A surface crowded with carboxylates is costly to cover, because each buried charge gives up water that a binder must somehow replace. The site considered here, on a phosphotyrosine protein phosphatase I domain-containing protein from Bacillales, sets such acidic side chains beside aliphatic ones on a largely helical face.

Target sequence: MKILFVCTDNFTRSVIAEFCMKKYLKITNNNSVRVASSGIRANSDISKYSSIHFEIMEELDIDTSDFKRTQFDETFFEEFNVIIGMSELHKDYIKQHYNRDIFLFNEVLDGQKTPVNISSPDSDDFLEQMNQLVRYIENSVPNLLKNLEKVEYSLSTKTVNRSSSLK

Starting nanobody (VHH), numbered sequentially rather than by an antibody scheme: QWQLVESGGGLVQAGGSLRLSCTASGFTSDIRTMAWYRQTAGNEREWVAFIFRSGYLLYAKSVKGRFTISRDNAKNTVYLQMNSLKPEDTAVYYCATRAREGGGRSKKHWGQGTPVTVSS

Predicted complex (target, then binder):
């Protein structure tokens, strides 16, 4: 299974999801799942946004050394089995520009179409909210993966059944 | 070769104050994050406060407004000023830091801990 997390600029939310999942896969010795992230507008300038989430991830023993800011590309629909948007904005963009449907992070996790939110860097509680965001995503990864494995198995079974119906 | 030396722990009455210090020495690379953790009997070690390389400060909810973390970069020393201490602050307090050692990956390094007892 190949999983792609998608946000706007590929700097905060999708990056946290990629590297939290990579750590989980490593500590559970899972070699069958691959993870990456990208942004629908990753070429945009994000120089004003805080990078504190990289320091927070480092404190959680999450290795981000492989981080590469990656523009979402139409070929990713062929490369990745599962594409997950961090909010409805990402889902809507993908539908509008590529006529493809993707799942939302919280939709896979608990069935809610709620966004994975980030606060403004200018808010008084920004650092506390960023710490909470990283920990939320880290804590969600085991159940997210478990739910994704159920969805992939279901789709594989349906695909085989559809083919056999032509008999 | 590398050392983290904590000091300033002890016995104090509720409402009192203590100042913990931790000096890092013998590291071959830049020290990144410095932090304080604490551990109560029968529980896992929990974070108390971080001072990040970027200068950002992060506190656990249970200590925010009562504890202050600071560092002296010239001395590689991190401090924890603990005010308005409560019996539930009783724990062994650990200094922790991140530095790259042998092979380029950053690792968390721990001090031996300094006991703090807050009596009611």
């Amino acid at each position: 299974m190949k999983i792609l997390f998608v946000c706007t600029d590929n700097f905060t939310r999708s990056v946290i999801a990629e590297f939290c999942m990579k750590k989980y896969l490593k500590i559970t010795n899972n070699n069958s799942v691959r993870v990456a992230s990208s942004g629908i507008r990753a070429n945009s300038d994000i120089s004003k946004y805080s990078s504190i989430h990289f320091e927070i991830m480092e404190e959680l023993d999450i290795d981000t050394s492989d981080f590469k800011r990656t523009q979402f590309d139409e070929t990713f629909f062929e490369e990745f089995n599962v594409i997950i948007g961090m909010s409805e904005l990402h889902k809507d963009y993908i539908k509008q520009h590529y006529n493809r449907d993707i799942f939302l992070f919280n939709e896979v996790l608990d069935g809610q179409k709620t966004p994975v939110n980030i606060s403004s860097p200018d808010s008084d509680d920004f650092l506390e909210q960023m710490n909470q965001l990283v920990r939320y995503i880290e804590n969600s990864v085991p159940n997210l993966l478990k739910n994704l494995e159920k969805v992939e198995y279901s789709l594989s079974t349906k695909t085989v059944n559809r083919s056999s119906s032509l008999k | 070769q590398w050392q983290l030396v904590e000091s300033g722990g002890g016995l104090v009455q509720a409402g009192g104050s203590l100042r913990l210090s931790c000096t890092a020495s013998g590291f071959t690379s830049d020290i990144r994050t410095m932090a304080w953790y604490r551990q109560t009997a029968g529980n896992e070690r929990e974070w108390v406060a971080f001072i990040f390389r970027s200068g950002y400060l992060l506190y656990a909810k249970s200590v925010k407004g009562r504890f202050t973390i600071s560092r002296d970069n010239a001395k590689n020393t991190v401090y924890l000023q603990m005010n308005s201490l409560k019996p539930e602050d009783t724990a062994v307090y650990y200094c922790a830091t991140r530095a790259r050692e042998g092979g380029g990956r950053s690792k968390k390094h721990w001090g031996q801990g300094t006991p703090v007892t807050v009596s009611s």

All structures and binding outcomes are computational estimates, and none has been measured. Each trial modifies the baseline, meaning the best design so far.

Trial 1 combines F50Y, A99V and R105P. In the binder, CDR2 Phe50 rests against target Glu59, CDR3 Ala99 has no stable contact, and CDR3 Arg105 lies near target Lys26. The modelled interface improves, and all three changes are kept. Tyr50 still meets Glu59, Val99 and Pro105 make no steady contact, and binder Ser106 now packs against target Glu58. Relief of repulsion from Lys26 may contribute, although no change is isolated.

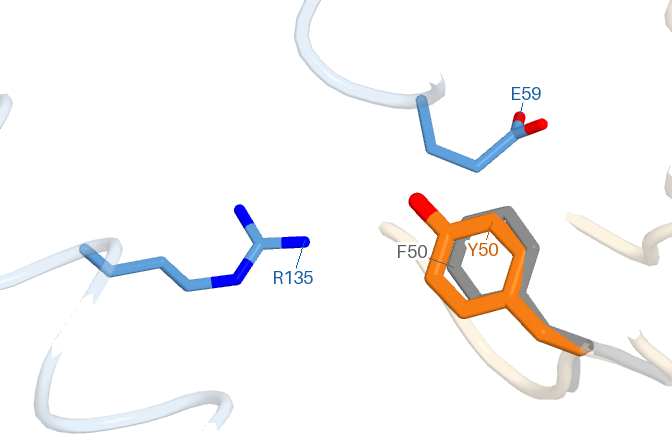
F50Y beside target Glu59 and Arg135, with the old side chain gray, the new one orange and target residues blue. Each close-up shows one of several predicted models, with close polar atoms joined by dashes; the description keeps to bonds found in a majority of the models.

Trial 2 makes L57I, at a CDR2 position that grazes target Leu127, and G104R, at a CDR3 position without a steady partner. Computed binding is essentially unchanged, and the baseline stays. Ile57 remains peripheral and Arg104 finds no lasting contact, suggesting that positive charge needs a partner to be useful.

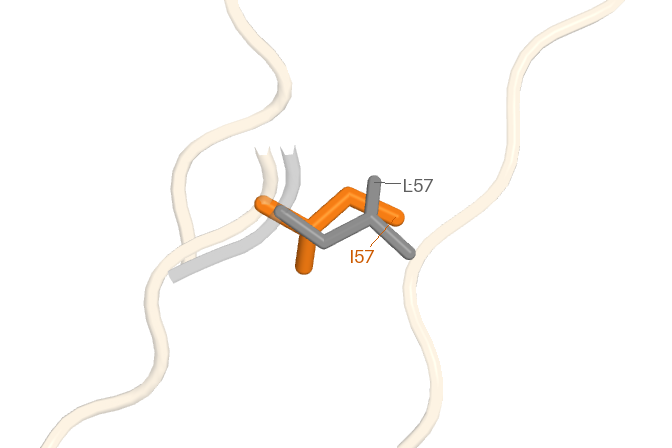
L57I, with no target residue near enough to be drawn.

Trial 3 pairs L57I with R53P in CDR2, where the Arg53 backbone hydrogen-bonds to target Glu55. The variant comes out ahead in the prediction and becomes the baseline. Pro53 packs against Glu55 in place of that bond, binder Phe52 reaches target Glu59, and Ile57 still only brushes target Leu127. Since L57I brought no evident gain in trial 2, proline is the likelier contributor, perhaps by stiffening the loop.

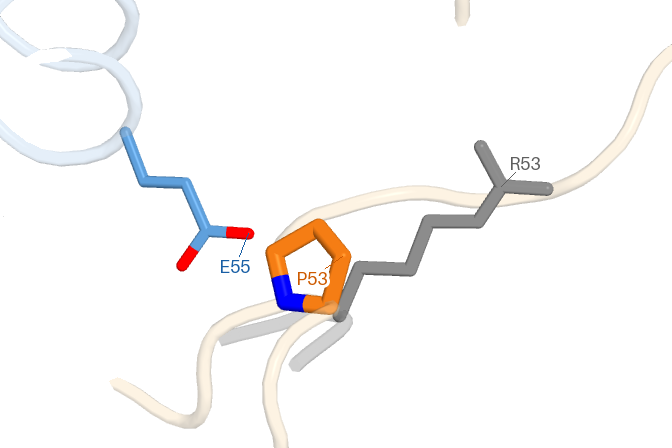
R53P beside target Glu55.

Trial 4 introduces R32E and T33R in CDR1, along with P53N. Arg32 forms a salt bridge with target Glu58, Thr33 hydrogen-bonds to target Glu59, and Pro53 lies against target Glu55. Computed binding goes down sharply. The variant cannot be placed reliably, so its contacts are unknown, but a carboxylate facing Glu58 would plausibly be repelled, and arginine may not fit the threonine's space.

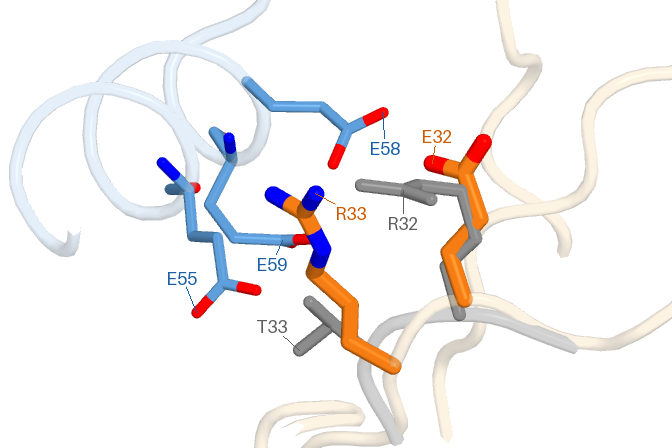
R32E and T33R laid onto the baseline pose, with target Glu55, Glu58 and Glu59.

Trial 5 alters CDR3 with R98N and P105S. Arg98 forms salt bridges with target Glu59 and Asp61 and hydrogen-bonds to the Glu58 backbone, while Pro105 by now touches target Asp63. The pair is computed to be unfavorable. Ser105 retains the Asp63 contact and Asn98 the backbone bond, but the salt bridges vanish. Binder Thr33 and Phe52 also release Glu59, which instead meets binder Tyr37 and Lys108. Lost charge pairing probably outweighs these replacements.

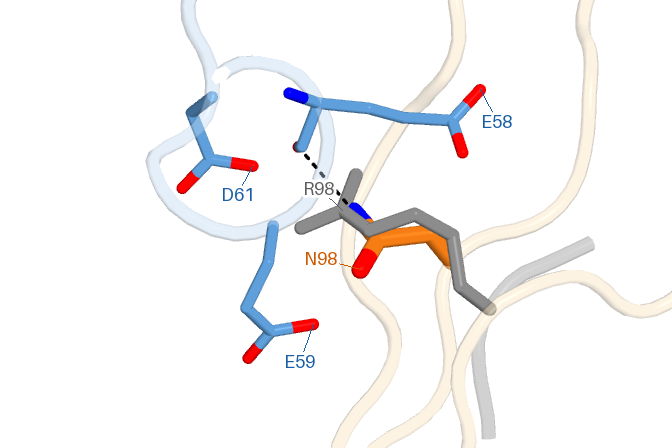
R98N with target Glu58, Glu59 and Asp61.

In trial 6, I57L and K108Y replace residues that only skim target Leu127 and Glu59, respectively. The modelled interface deteriorates markedly. Tyr108 in CDR3 packs against Glu59 and hydrogen-bonds to it, yet binder Arg32 loses its packing on target Glu58, as does framework Trp47 on target Arg135. The ring may gain its local contact by displacing the binder elsewhere.

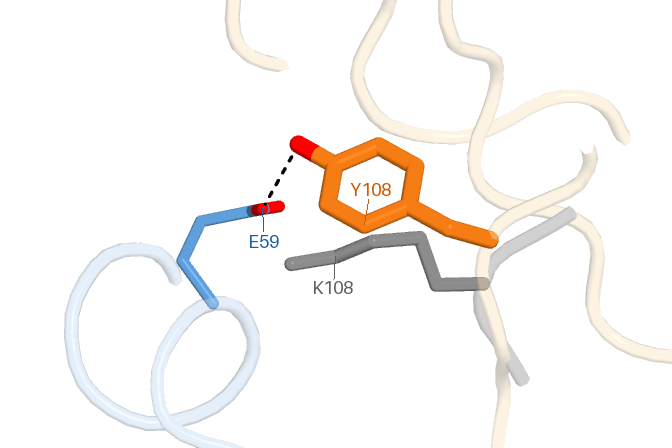
K108Y beside target Glu59.

Trial 7 applies T33S and S54G to residues that hydrogen-bond to target Glu59 and Glu55, respectively. This variant falls far behind in the prediction. Neither new residue holds a steady contact, and binder Arg32 stops packing against target Glu58. Glycine has no hydroxyl to offer, while serine at position 33 may be poorly oriented without threonine's methyl group.

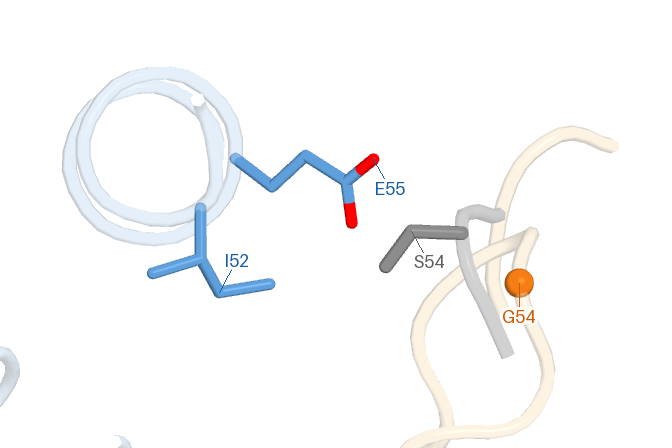
S54G with target Ile52 and Glu55.

Trial 8 restores two starting residues through Y50F and P53R, where Tyr50 contacts target Glu59 and Pro53 contacts target Glu55. Computed binding drops steeply. Arg53 regains its backbone hydrogen bond, but Phe50 only grazes target Glu59 and Arg135. Close packing against the glutamates seems to matter more than that bond, although the two reversions cannot be separated.

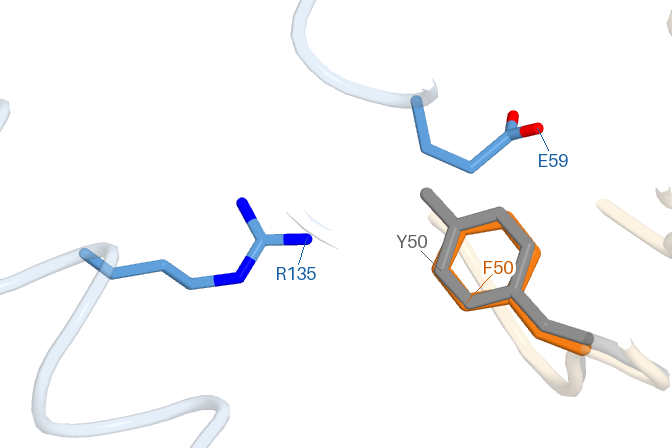
Y50F with target Glu59 and Arg135.

Trial 9 exchanges two CDR2 tyrosines through Y50R and Y56L. Tyr50 sits on target Glu59, and Tyr56 spans target Ile52 and Leu127. The design comes out behind in the prediction. Arg50 touches Glu59 without forming a salt bridge, Leu56 reaches only Ile52, and binder Trp47 leaves target Arg135. Reduced hydrophobic coverage, or repulsion between Arg50 and Arg135, could be responsible.

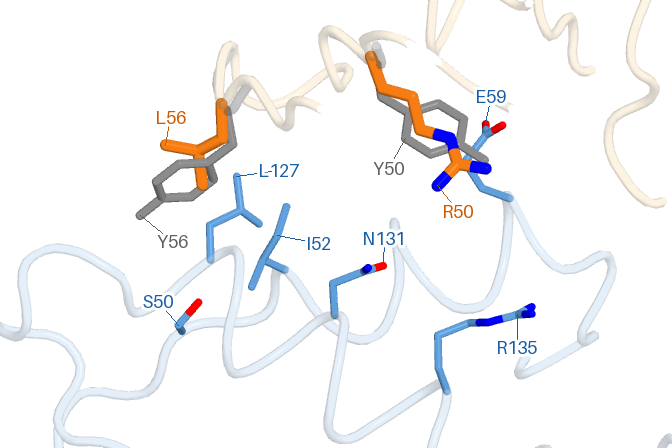
Y50R and Y56L with target Ile52, Glu59, Leu127 and Arg135.

Trial 10 combines S54L and S106G, replacing serines that hydrogen-bond to target Glu55 and Glu58, respectively. The combination is computed to be strongly unfavorable. Leu54 keeps the backbone bond and packs on Glu55, but both hydroxyl bonds disappear, along with some packing by binder Arg32 and Phe52. A new salt bridge from Arg32 to Glu55 and added packing by binder Pro105 apparently cannot replace small, well-placed hydrogen-bond donors.

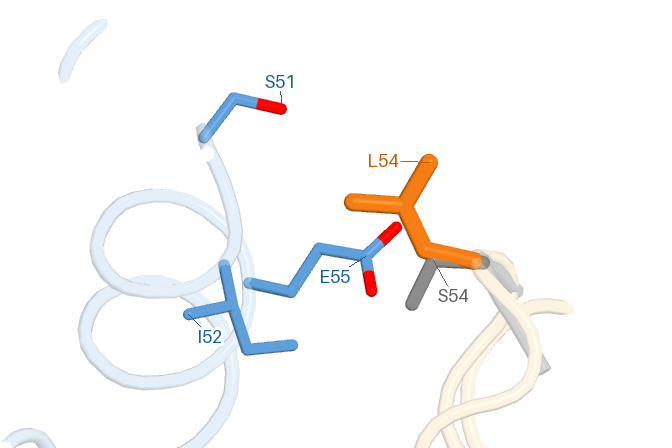
S54L with target Ser51, Ile52 and Glu55.

Trial 11 makes F52L and Y56A. Binder Phe52 covers target Ile52, Glu55, Ile56 and Glu59, and binder Tyr56 covers target Ile52 and Leu127. The prediction is about level, so the baseline stands. Leu52 retains target Ile52 and Glu55, Ala56 retains Leu127, and binder Leu58 picks up target Ile56. This repacking may offset the loss of the rings.

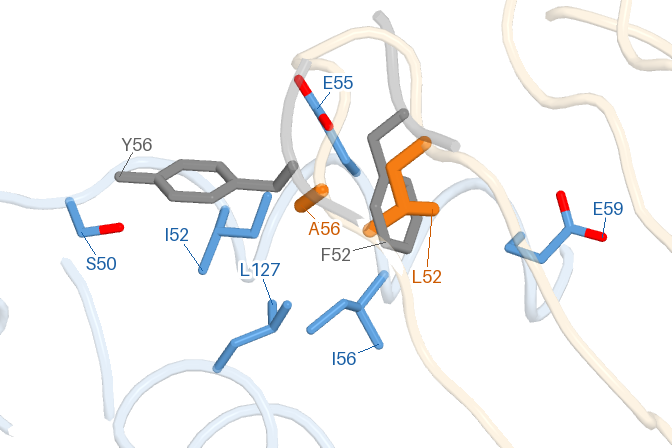
F52L and Y56A with target Ile52, Glu55, Ile56, Glu59 and Leu127.

Trial 12 brings together F52V, I57V and L58G in CDR2. Phe52 lies across the helix bearing target Ile56, Ile57 is peripheral, and Leu58 rests on target Leu127, Glu128 and Asn131. The modelled interface deteriorates severely. No dependable pose emerges, but shrinking positions 52 and 58 together probably strips away too much nonpolar surface for repacking to compensate.

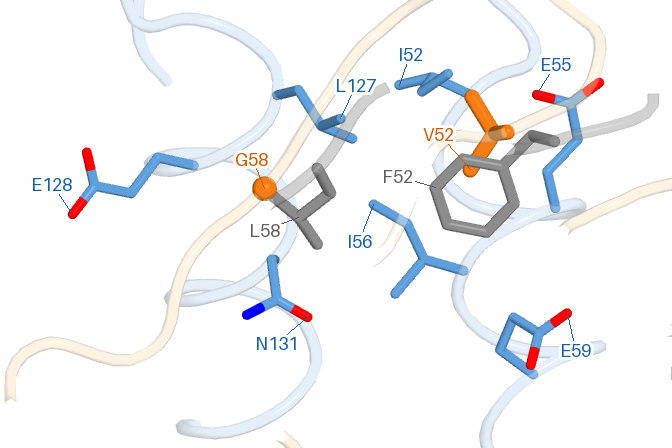
F52V and L58G with target Ile52, Ile56, Leu127, Glu128 and Asn131.

Trial 13 consists of T33V, L58Y and K108N. Thr33 hydrogen-bonds to target Glu59, Lys108 brushes the same residue, and Leu58 contacts the helix bearing target Leu127. Computed binding goes down by a wide margin, and the binder's placement is uncertain. Valine cannot donate threonine's side-chain hydrogen bond and tyrosine may crowd the helix, but the cause is unresolved.

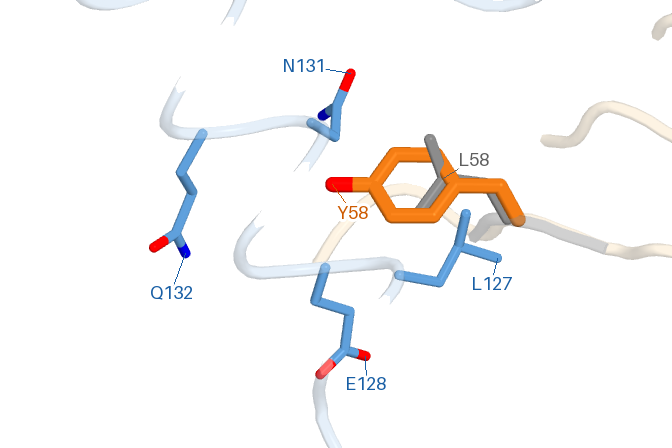
L58Y laid onto the baseline pose, with target Leu127, Glu128, Asn131 and Gln132.

Trial 14 introduces F52Y, I57L and V99A. Of the old residues, only Phe52 makes substantial contact, with target Ile52, Glu55, Ile56 and Glu59. The set is computed to be unfavorable. Tyr52 keeps all of these but Glu59, and binder Trp47 loses target Arg135. The added hydroxyl may shift the ring, though an indirect effect of Ala99 on CDR3 is also possible.

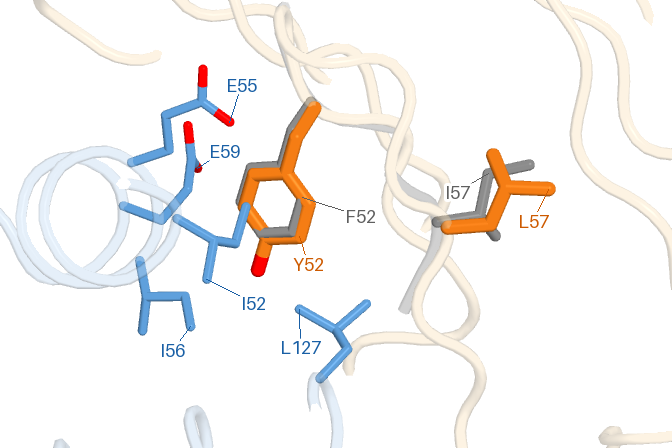
F52Y and I57L with target Ile52, Glu55, Ile56, Glu59 and Leu127.

Trial 15 joins I57L, at the fringe near target Leu127, to P105K, where proline touches target Asp63. Computed binding holds roughly steady, and neither change is kept. Leu57 stays marginal, while Lys105 adds a salt bridge to Asp63. The cost of desolvating and ordering a flexible lysine may cancel that gain.

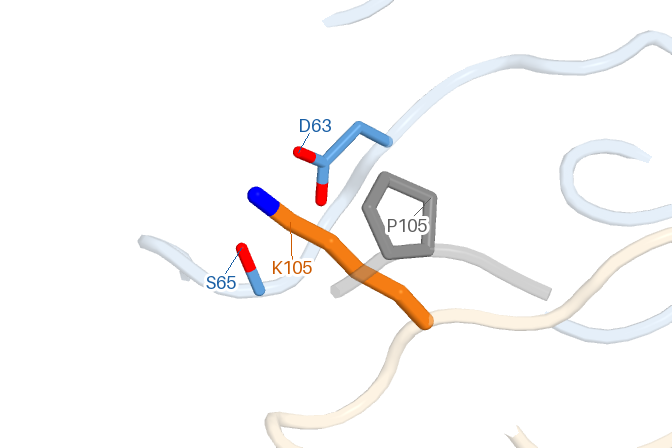
P105K with target Asp63 and Ser65.

Trial 16 spans the CDRs with R32S, L58A and R98N. Arg32 pairs with target Glu58, Arg98 pairs with target Glu59 and Asp61, and Leu58 lies on target Leu127, Glu128 and Asn131. The variant comes out far behind in the prediction. Its pose is unreliable, and the simultaneous loss of complementary charge and aliphatic packing is a likely explanation.

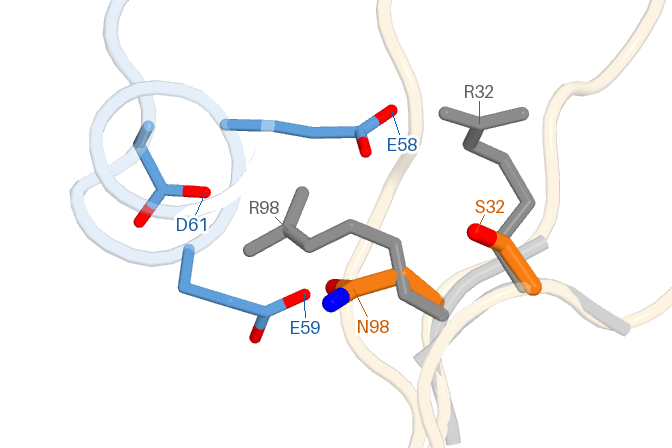
R32S and R98N laid onto the baseline pose, with target Glu58, Glu59 and Asp61.

Trial 17 makes Y56M, I57V and R98Y. Tyr56 contacts target Ile52 and Leu127, Ile57 skims Leu127, and Arg98 bridges target Glu59 and Asp61. Computed binding falls heavily, and no trustworthy arrangement is found. As with asparagine, a neutral tyrosine at position 98 may leave the acidic cluster uncompensated, although the accompanying changes could contribute.

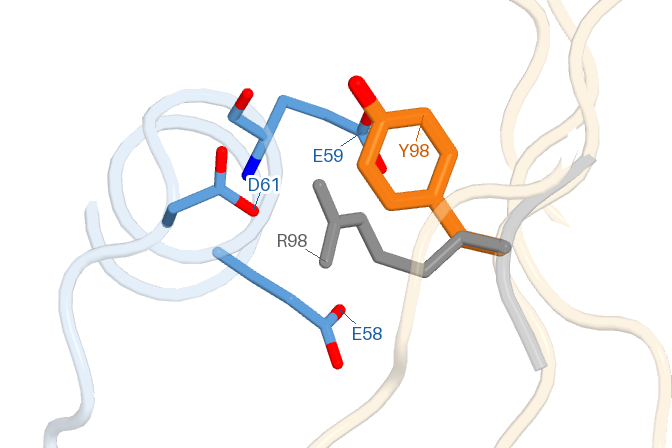
R98Y laid onto the baseline pose, with target Glu58, Glu59 and Asp61.

The best design overall is the one from trial 3, carrying F50Y, R53P, L57I, A99V and R105P. It is far ahead of the start in predicted binding, and its interface is modelled with moderate confidence.

Final sequence: QWQLVESGGGLVQAGGSLRLSCTASGFTSDIRTMAWYRQTAGNEREWVAYIFPSGYILYAKSVKGRFTISRDNAKNTVYLQMNSLKPEDTAVYYCATRVREGGGPSKKHWGQGTPVTVSS

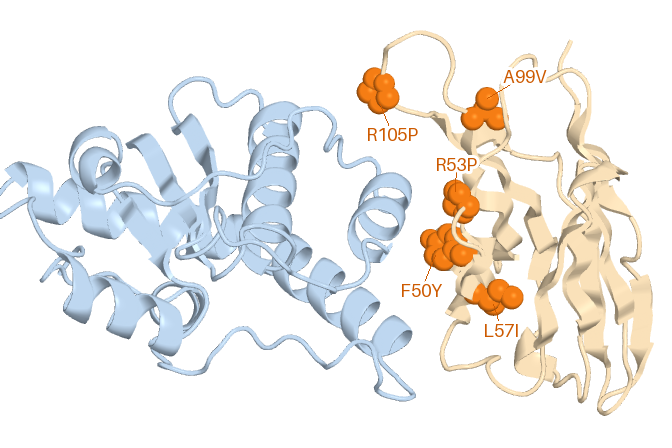
The final complex, with the target pale blue, the binder pale orange and side chains that differ from the start as orange spheres.

For this target, the predictions favor a binder that meets the carboxylates with precisely placed charges and hydroxyls. Arginines at binder positions 32 and 98 pair with target Glu58, Glu59 and Asp61, while binder Thr33, Ser54 and Ser106 hydrogen-bond to target Glu59, Glu55 and Glu58, respectively. Binder Tyr50 and Pro53 are favored together for packing against the glutamates. The target's Ile52, Ile56 and Leu127 call for nonpolar cover from binder positions 52, 56 and 58, where leucine at 52 with alanine at 56 is tolerated while Leu58 remains.

Because the changes came in groups, these preferences are inferences. The predictions argue against neutralizing or reversing the paired arginines, removing the small hydroxyl donors, shrinking positions 52 and 58 together, or placing a bulky ring at 108. Extra positive charge at binder position 104 or 105 brings no evident computed gain.